Nanobody variants at the surface of the HigA antitoxin

The surface covered by this nanobody was mostly helical. It combined an acidic stretch, a patch of nonpolar side chains and a short loop of an asparagine between glycines, with basic residues nearby. It belonged to a bacterial HigA family addiction module antidote protein.

The target sequence: MKDLQDMVHGRKTRPAHPGEVISDILEDLEMTQTNFAEILGVSRRTVNEIIQGRRPVTVDMAIRIGKALGNGPQLWLNLQQKVDIWDAIQAHEEDYSKVTTIAS

The starting nanobody: EVQLVESGGGVVQPGGSLRLSCAASGFDIRLSFMYWYRQAAGIERELIASIFARSSIEYADSVKGRFTISRDNSENTMYLQMNSLRAEDTGLYYCVKKGLTGDVLRIAEEVWGQGTLVTVSS

Predicted complex (target, then binder):
């Protein structure tokens, strides 16, 4: 239990999906999903699915988004990884708890 | 040129409040992960708060409930409201920007302010 909680840094609630952050940024920039998709060179459906949390930010998308916004791919990959680790632990805690740590 | 300038530090009694400011220039604060770190004497720098848009705000357990990070996009400035200050909050407070400065294929650099000193003493 303690080890798994350390992996989520003691969180009690799900971390924000990258799509929520993108939605906030587009609102602040007064930019439509269609226009953002055109800038990224992807479909509007792709942008919408990421914003709705139905599609993960892949390495390809992190590079496109990071280039367009000037903040680089690593920030986006970190956000996606954080939510993926949370979701995996919530869904499979029993299975992961069976994995033992190798003594140093 | 990317620059961060902290202000608002000072001497305060335990239980008091301070508001720190981090004025950013050379980039758009709306598009960046911004961080507050602090460093007490003889201790490594400690990440205490971070903000990336409205949806991604995080705090260290040591300050959760007492400190509030925020930003003013029109002033390109990040803030740290520090309430219920304790002696252990004494230290040099830095704002930090992480991420790329332009080219996605280059190694990201951290940009640090010079720090603002907070002293909590009776």
């Amino acid at each position: 239990m303690k080890d798994l909680q350390d992996m989520v840094h003691g969180r009690k609630t799900r971390p924000a999906h990258p799509g929520e952050v993108i939605s906030d940024i587009l609102e602040d920039l007064e930019m439509t999903q269609t226009n953002f998709a055109e800038i990224l060179g992807v479909s509007r459906r792709t942008v919408n699915e990421i914003i709705q949390g139905r599609r993960p930010v892949t390495v390809d998308m992190a590079i496109r988004i990071g280039k367009a916004l000037g903040n680089g791919p690593q920030l986006w990959l970190n956000l996606q990884q954080k939510v993926d680790i949370w979701d995996a632990i919530q869904a499979h805690e029993e299975d992961y708890s069976k994995v033992t740590t190798i003594a140093s | 040129e990317v620059q961060l300038v902290e202000s608002g530090g000072g001497v305060v009694q335990p239980g008091g409040s301070l508001r720190l400011s981090c004025a950013a220039s050379g980039f758009d604060i709306r598009l960046s992960f911004m961080y507050w770190y602090r460093q007490a004497a003889g201790i490594e720098r400690e990440l205490i708060a971070s903000i990336f848009a409205r949806s991604s705000i995080e705090y260290a357990d040591s300050v959760k409930g007492r400190f509030t990070i925020s930003r003013d996009n029109s002033e390109n400035t990040m803030y740290l409201q520090m309430n219920s200050l304790r002696a252990e909050d004494t230290g040099l407070y830095y704002c930090v920007k992480k991420g790329l400065t332009g080219d996605v294929l280059r190694i990201a650099e951290e940009v640090w302010g010079q720090g603002t000193l907070v002293t909590v003493s009776s």

Residues are numbered sequentially along each chain, not by an antibody scheme. Every structure and every effect on binding came from computation, with no experiment behind it. Each trial made substitutions in the reference, meaning the best nanobody up to that point.

In the first trial, Leu100Asn in the binder's CDR3 increased its predicted affinity for the target. The leucine had rested against target Gly72, whereas the asparagine only grazed the loop from Gly70 to Gly72. The contacts did not explain the gain, but this variant became the reference.

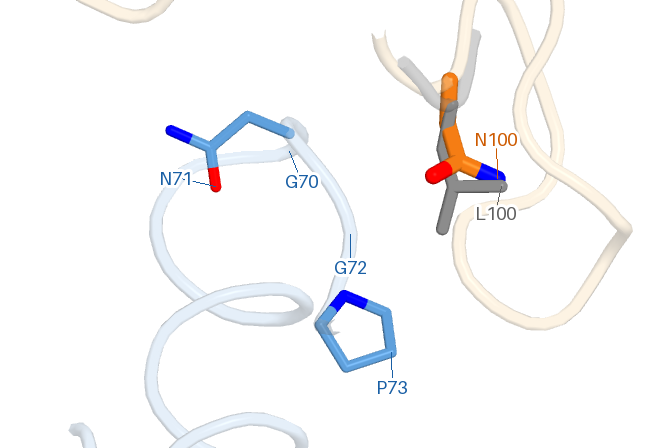
Leu100Asn, with the old side chain gray, the new one orange and target residues Gly70 to Pro73 blue. Throughout, dashed lines are the polar contacts of just the one model drawn; the discussion ignores those that don't recur across predictions.

The Leu31Val + Phe52Leu variant was predicted to associate more readily than the reference. In CDR1, Val31 kept the backbone hydrogen bond to target Asn71 and the contact with Leu69, and added Leu29. In CDR2, Leu52 retained target Val21 but gave up Ile25, Trp76 and Leu79, while binder Phe33 picked up target Val21 and Trp76. Smaller side chains may have let their neighbours settle more closely. Both substitutions were carried forward.

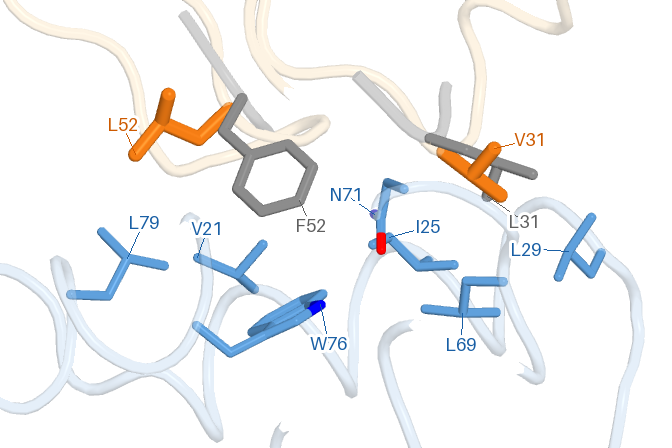
Leu31Val + Phe52Leu among target Val21, Ile25, Leu29, Leu69, Asn71, Trp76 and Leu79.

The computed consequence of Ser56Arg + Glu58Leu was weakened binding. Binder Glu58 had formed a salt bridge with target Arg11, and leucine found no lasting partner. Arg56, replacing a loosely engaged serine, lay against target Ala16 but brought its positive charge near that same Arg11. An attraction had probably been traded for a repulsion, and the reference stood.

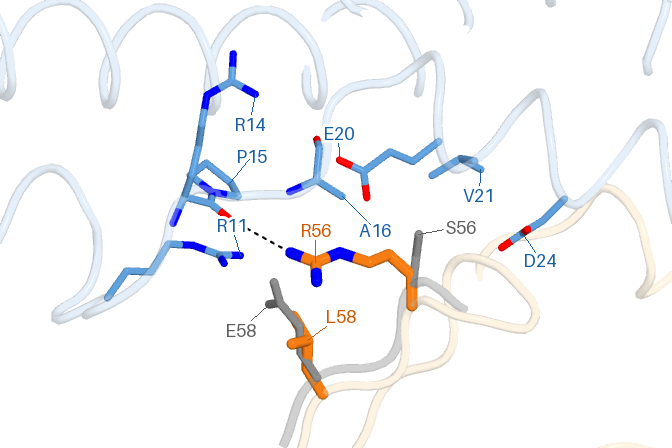
Ser56Arg + Glu58Leu near target Arg11, Ala16, Val21 and Asp24.

As a result of Lys98Phe + Val104Trp, predicted affinity fell. Phe98 pressed against target Gln74 and Leu75, where lysine had only brushed Leu75, and Trp104 kept target Lys67 while exchanging Gly72 for Ile63. But the binder shifted, and its Phe33 left target Val21, Trp76 and Leu79. The added bulk may have disturbed the overall fit, and neither substitution was kept.

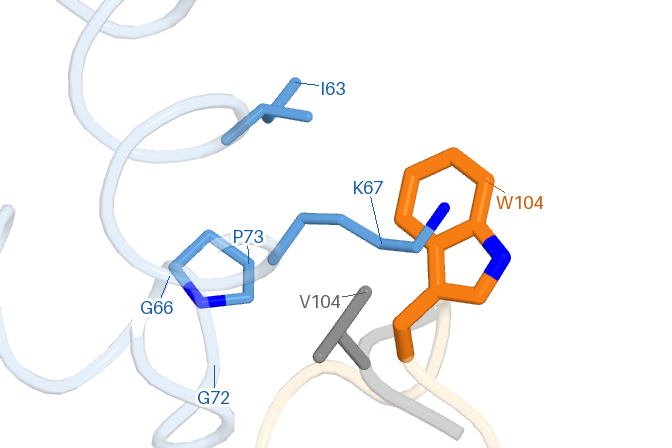
Val104Trp beside target Ile63, Lys67 and Gly72.

On the next prediction, Ser56Ala would leave binding about the same. Alanine skimmed target Ala16, Val21 and Asp24 just as serine had, suggesting that the hydroxyl contributed little. The reference kept its serine.

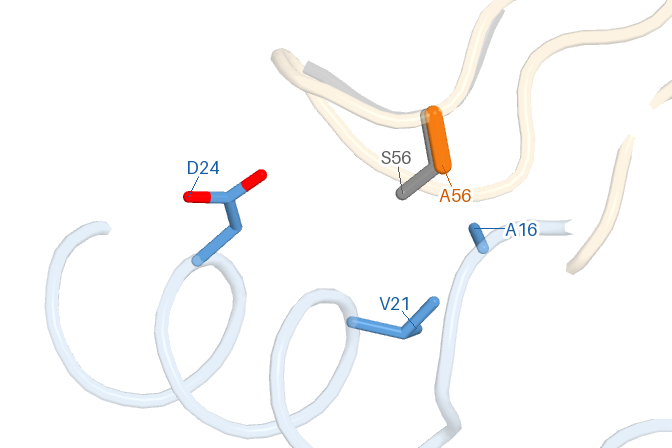
Ser56Ala beside target Ala16, Val21 and Asp24.

Within the binder, Arg30Met + Gly99Arg greatly decreased predicted affinity. Arg30 had hydrogen-bonded to the backbone of target Asp28 and leaned on Leu29, while Gly99 had sat lightly by target Asn71 and Leu75. The variant could not be placed reliably, so its contacts were unknown, and it was dropped. Either the missing hydrogen bond or crowding at the former glycine could have been responsible.

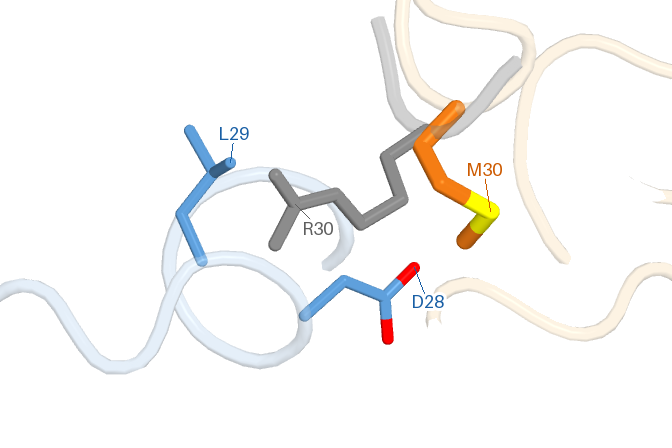
Arg30Met with target Asp28 and Leu29.

The Phe33Asp + Arg54Asn variant was expected to associate far less readily than the reference. It too had no trustworthy placement and was discarded. Phe33 had nestled among target Val21, Leu75, Trp76 and Leu79, and Arg54 had lain along target Asp24 and Glu27 with a salt bridge to Asp28. Putting a charge into a nonpolar patch and removing a complementary one from the acidic helix could both have been costly.

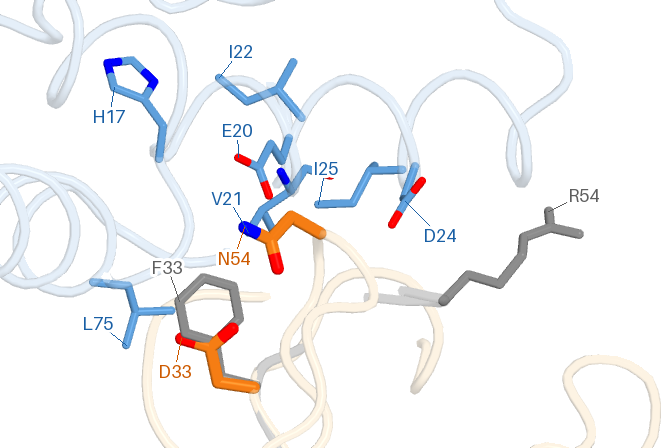
Phe33Asp + Arg54Asn laid onto the reference's pose, near target Val21, Asp24, Ile25 and Leu75.

The modelled consequence of Arg30Met + Phe33Ile was much weaker binding. Met30 touched target Asp28 and Leu29 but could not supply arginine's hydrogen bond. Ile33 held only target Leu75 from the nonpolar patch, and binder Asn100 lost a backbone hydrogen bond to target Asn71. The reference stood. A second large drop involving Arg30Met cast suspicion on that substitution without isolating it.

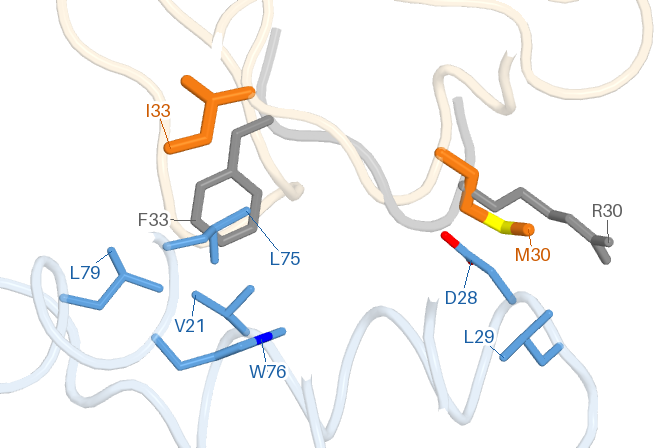
Arg30Met + Phe33Ile with target Val21, Asp28, Leu29, Leu75, Trp76 and Leu79.

With Phe33Leu + Asn100Tyr, predicted affinity was essentially neither gained nor lost. Leu33 also held only target Leu75. Tyr100 spread over target Asn71, Gly72 and Pro73, without the earlier backbone hydrogen bond to Asn71. The effects may have offset each other, but the ring at binder position 33 appeared dispensable. The pair was not adopted.

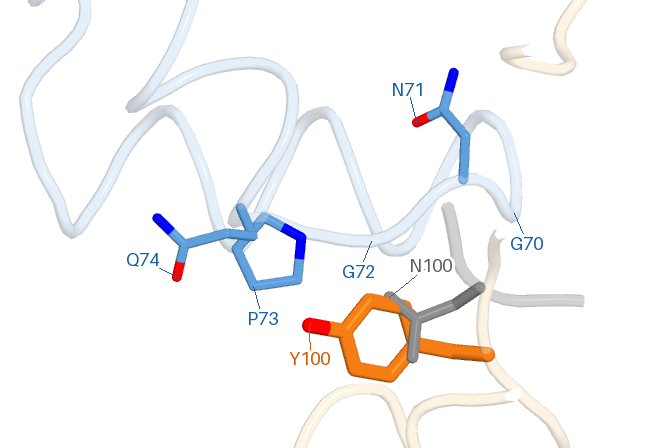
Asn100Tyr along target residues Gly70 to Gln74.

Phe33Leu + Lys98Asp, by the prediction, would make binding stronger. The binder shifted, taking Leu33 from the nonpolar patch to target Met1, and position 98 from a faint contact with target Leu75 to one with Met1. Binder Leu52 now reached target Leu75, binder Ser56 settled on target Val21, and binder Glu58 gained a salt bridge to target Lys82, although CDR3 gave up contacts at positions 100 and 104. The benefit may have come from the new seating as a whole. This variant became the reference.

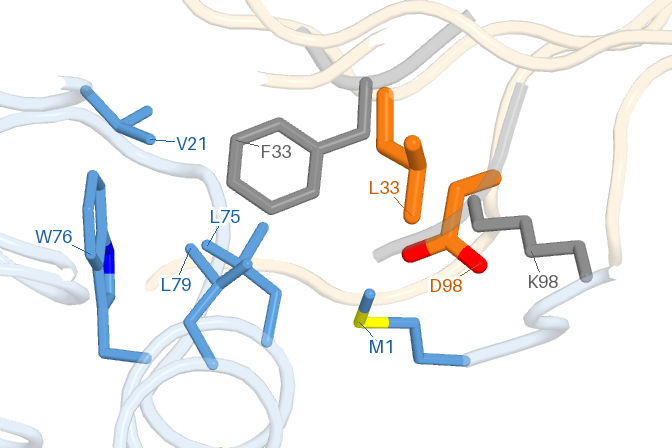
Phe33Leu + Lys98Asp with target Met1, Val21, Leu75, Trp76 and Leu79.

The Val31Ala + Asp98Gln change decreased the binder's computed affinity. Alanine no longer reached target Leu29. Gln98 gained a hydrogen bond to the backbone of target Asn71, but the salt bridge to target Lys82 disappeared, as did a backbone hydrogen bond between binder Thr101 and target Gly72. Those losses apparently outweighed the gain, and the reference stayed.

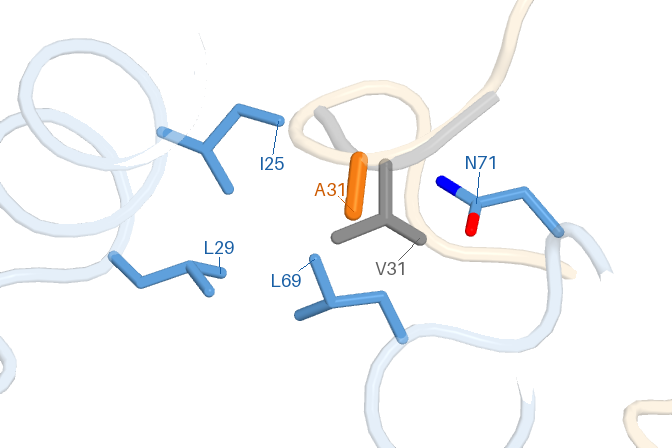
Val31Ala among target Ile25, Leu29, Leu69 and Asn71.

The Val31Ile + Asp98Val variant was predicted to associate less readily than the reference. Ile31 kept all of valine's partners, while Val98 made no stable contact. The binder moved, its Thr101 lost the bond to target Gly72, and its Val104 left target Ile63 and Pro73 for Lys67. This pair was also set aside. Asp98 may have helped position CDR3 indirectly, though it was never changed alone.

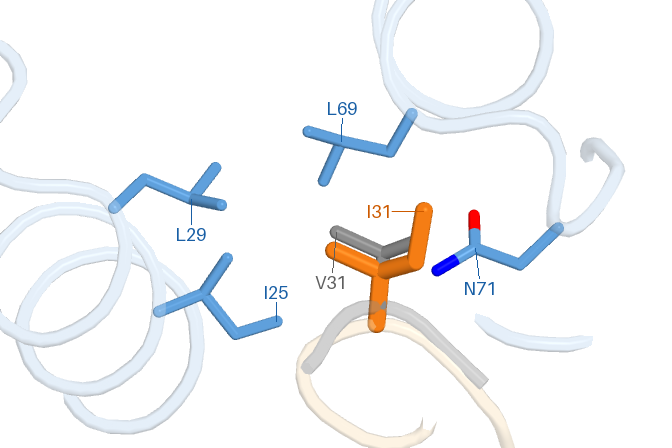
Val31Ile among target Ile25, Leu29, Leu69 and Asn71.

The expected consequence of Ser56Ala + Val104Leu was roughly preserved binding. Ala56 loosened the contact with target Val21, and Leu104 covered target Ile63 and Pro73 as valine had. That nonpolar spot seemed to accept either aliphatic side chain. The reference was unchanged.

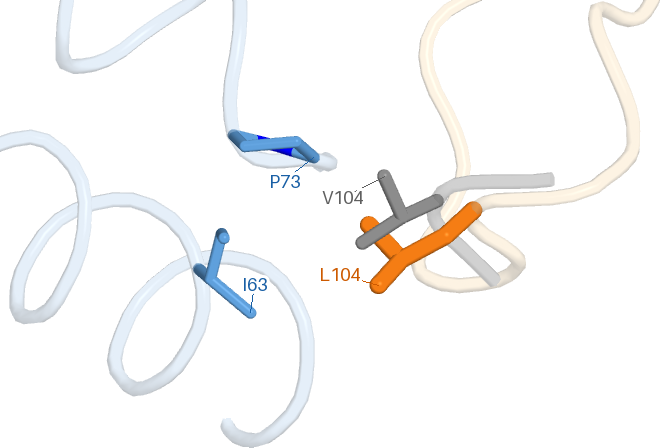
Val104Leu beside target Ile63 and Pro73.

As a result of Ser55Asn, modelled affinity declined. Binder Ser55 had hydrogen-bonded to the backbone of target Glu20 and Val21, and to Asp24. Asparagine kept the bond to Glu20 but merely rested against Asp24, and a new backbone hydrogen bond from binder Arg54 to that aspartate did not compensate. The short hydroxyl probably fitted this polar niche better, and serine was retained.

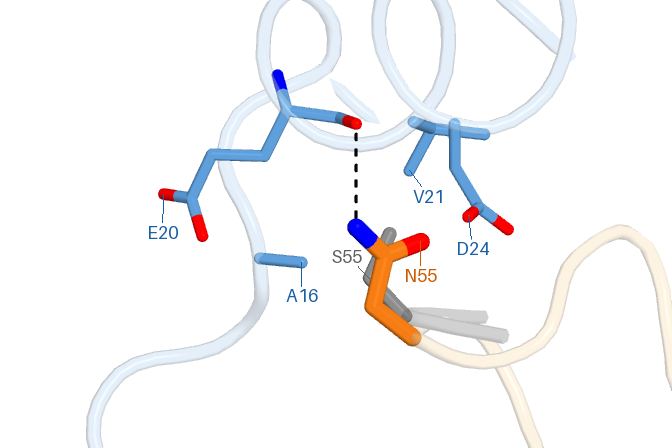
Ser55Asn with target Ala16, Glu20, Val21 and Asp24.

According to the calculation, Arg30Gly + Val104Leu would make binding weaker. Glycine gave up arginine's hold on target Asp28 and Leu29, and binder Val31 came away from target Leu29 and Leu69. Leu104 again kept its partners. Since that leucine had been tolerated earlier, removing Arg30 was the likelier cause. Neither substitution went forward.

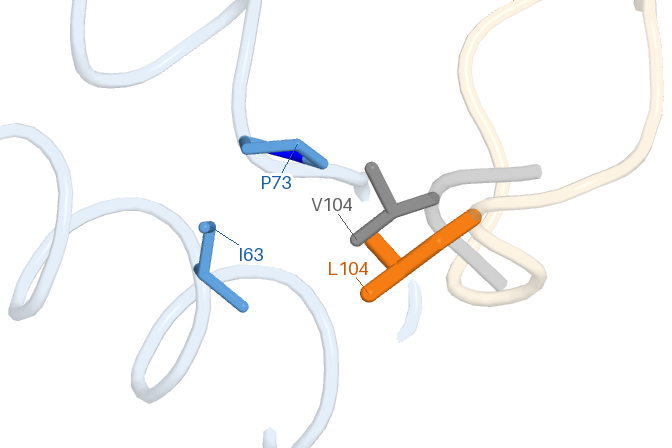
Val104Leu with target Ile63 and Pro73.

In the binder's CDR1, Tyr35Lys did not appreciably alter predicted affinity. Tyrosine had lain against target Lys2 and hydrogen-bonded to its backbone, whereas the new lysine had no persistent partner. Contacts so near a chain end, which is often mobile, may have been worth little. The reference kept tyrosine.

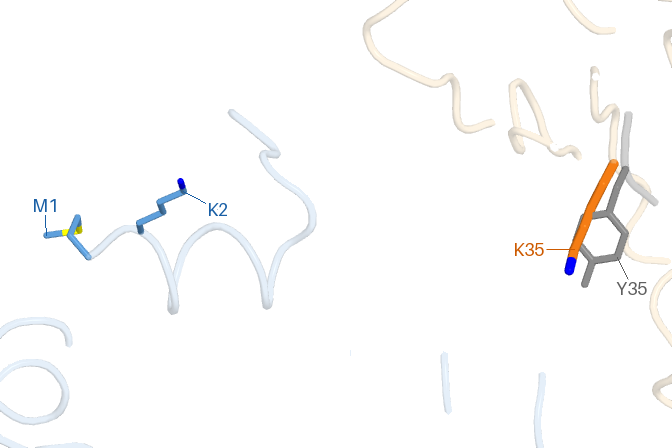
Tyr35Lys near target Met1 and Lys2.

The Asp28Glu + Tyr35Thr variant was computed to associate less readily than the reference. The binder's own Asp28 had just grazed target Leu29, and neither new residue held onto the target. Binder Arg30 also stopped resting against target Asp28, and binder Val31 left target Leu69. Because losing the tyrosine had been tolerated before, a disturbed CDR1 seemed a plausible cause, from either substitution. The pair was dropped.

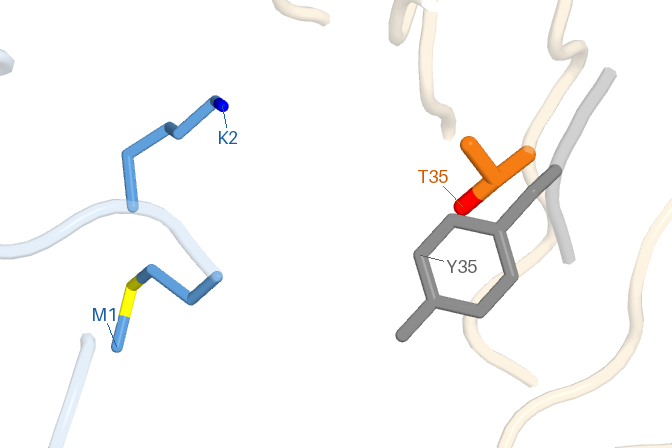
Tyr35Thr near target Met1 and Lys2.

The predicted consequence of Ser55Leu + Thr101Tyr was greatly weakened binding. Leu55 lay against target Glu20 and Asp24 with none of serine's hydrogen bonds, and Tyr101 touched target Gly72 without threonine's backbone bond. At both sites, bulk was probably a poor replacement for polar pairing, though their shares could not be separated. The reference stood.

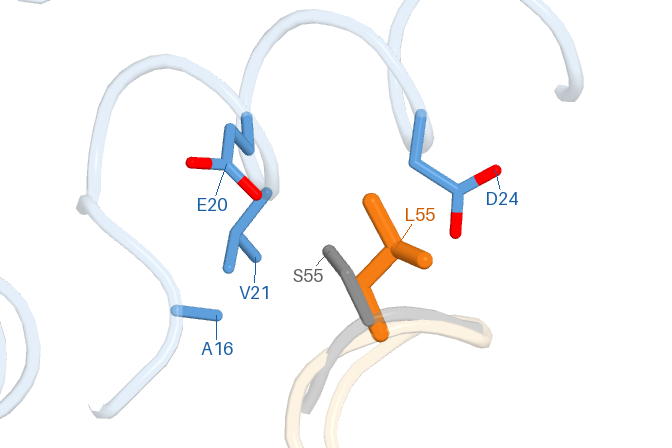
Ser55Leu with target Ala16, Glu20, Val21 and Asp24.

The best design overall was therefore the variant from the tenth trial, carrying Leu31Val + Phe33Leu + Phe52Leu + Lys98Asp + Asn at position 100 from Leu100Asn. Its interface was modelled with confidence, and it was predicted to bind far better than the start.

Its sequence: EVQLVESGGGVVQPGGSLRLSCAASGFDIRVSLMYWYRQAAGIERELIASILARSSIEYADSVKGRFTISRDNSENTMYLQMNSLRAEDTGLYYCVKDGNTGDVLRIAEEVWGQGTLVTVSS

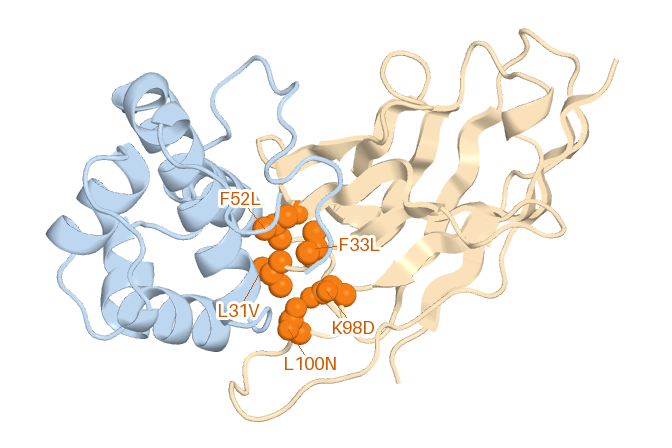
The whole final complex, with the target pale blue, the binder pale orange and side chains that differ from the start as orange spheres.

Taken together, the predictions favored a binder that met the target's acidic helix with hydrogen bonds and positive charge: Arg30 at the backbone of target Asp28, Arg54 by target Asp24, Glu27 and Asp28, and a small serine at position 55. They also favored an acidic binder residue at 58, facing target Arg11 and Lys82, and a backbone bond from binder Thr101 to target Gly72. Much of this rested on paired substitutions, with Ser55 and Asn100 supported most directly.

For nonpolar contacts, the predictions favored moderate aliphatic side chains: Val31 against target Leu29 and Leu69, Leu52 against target Val21, Ile25 and Leu75, and valine or leucine at 104 against target Ile63 and Pro73. Binder Leu33 and Asp98 were favored as a pair, while lysine at 35 and alanine at 56 were tolerated. The designs that fared worse in prediction included those that put positive charge beside target Arg11, placed aromatic rings at both 98 and 104, or gave up the hydrogen bonds made by binder positions 30 and 55.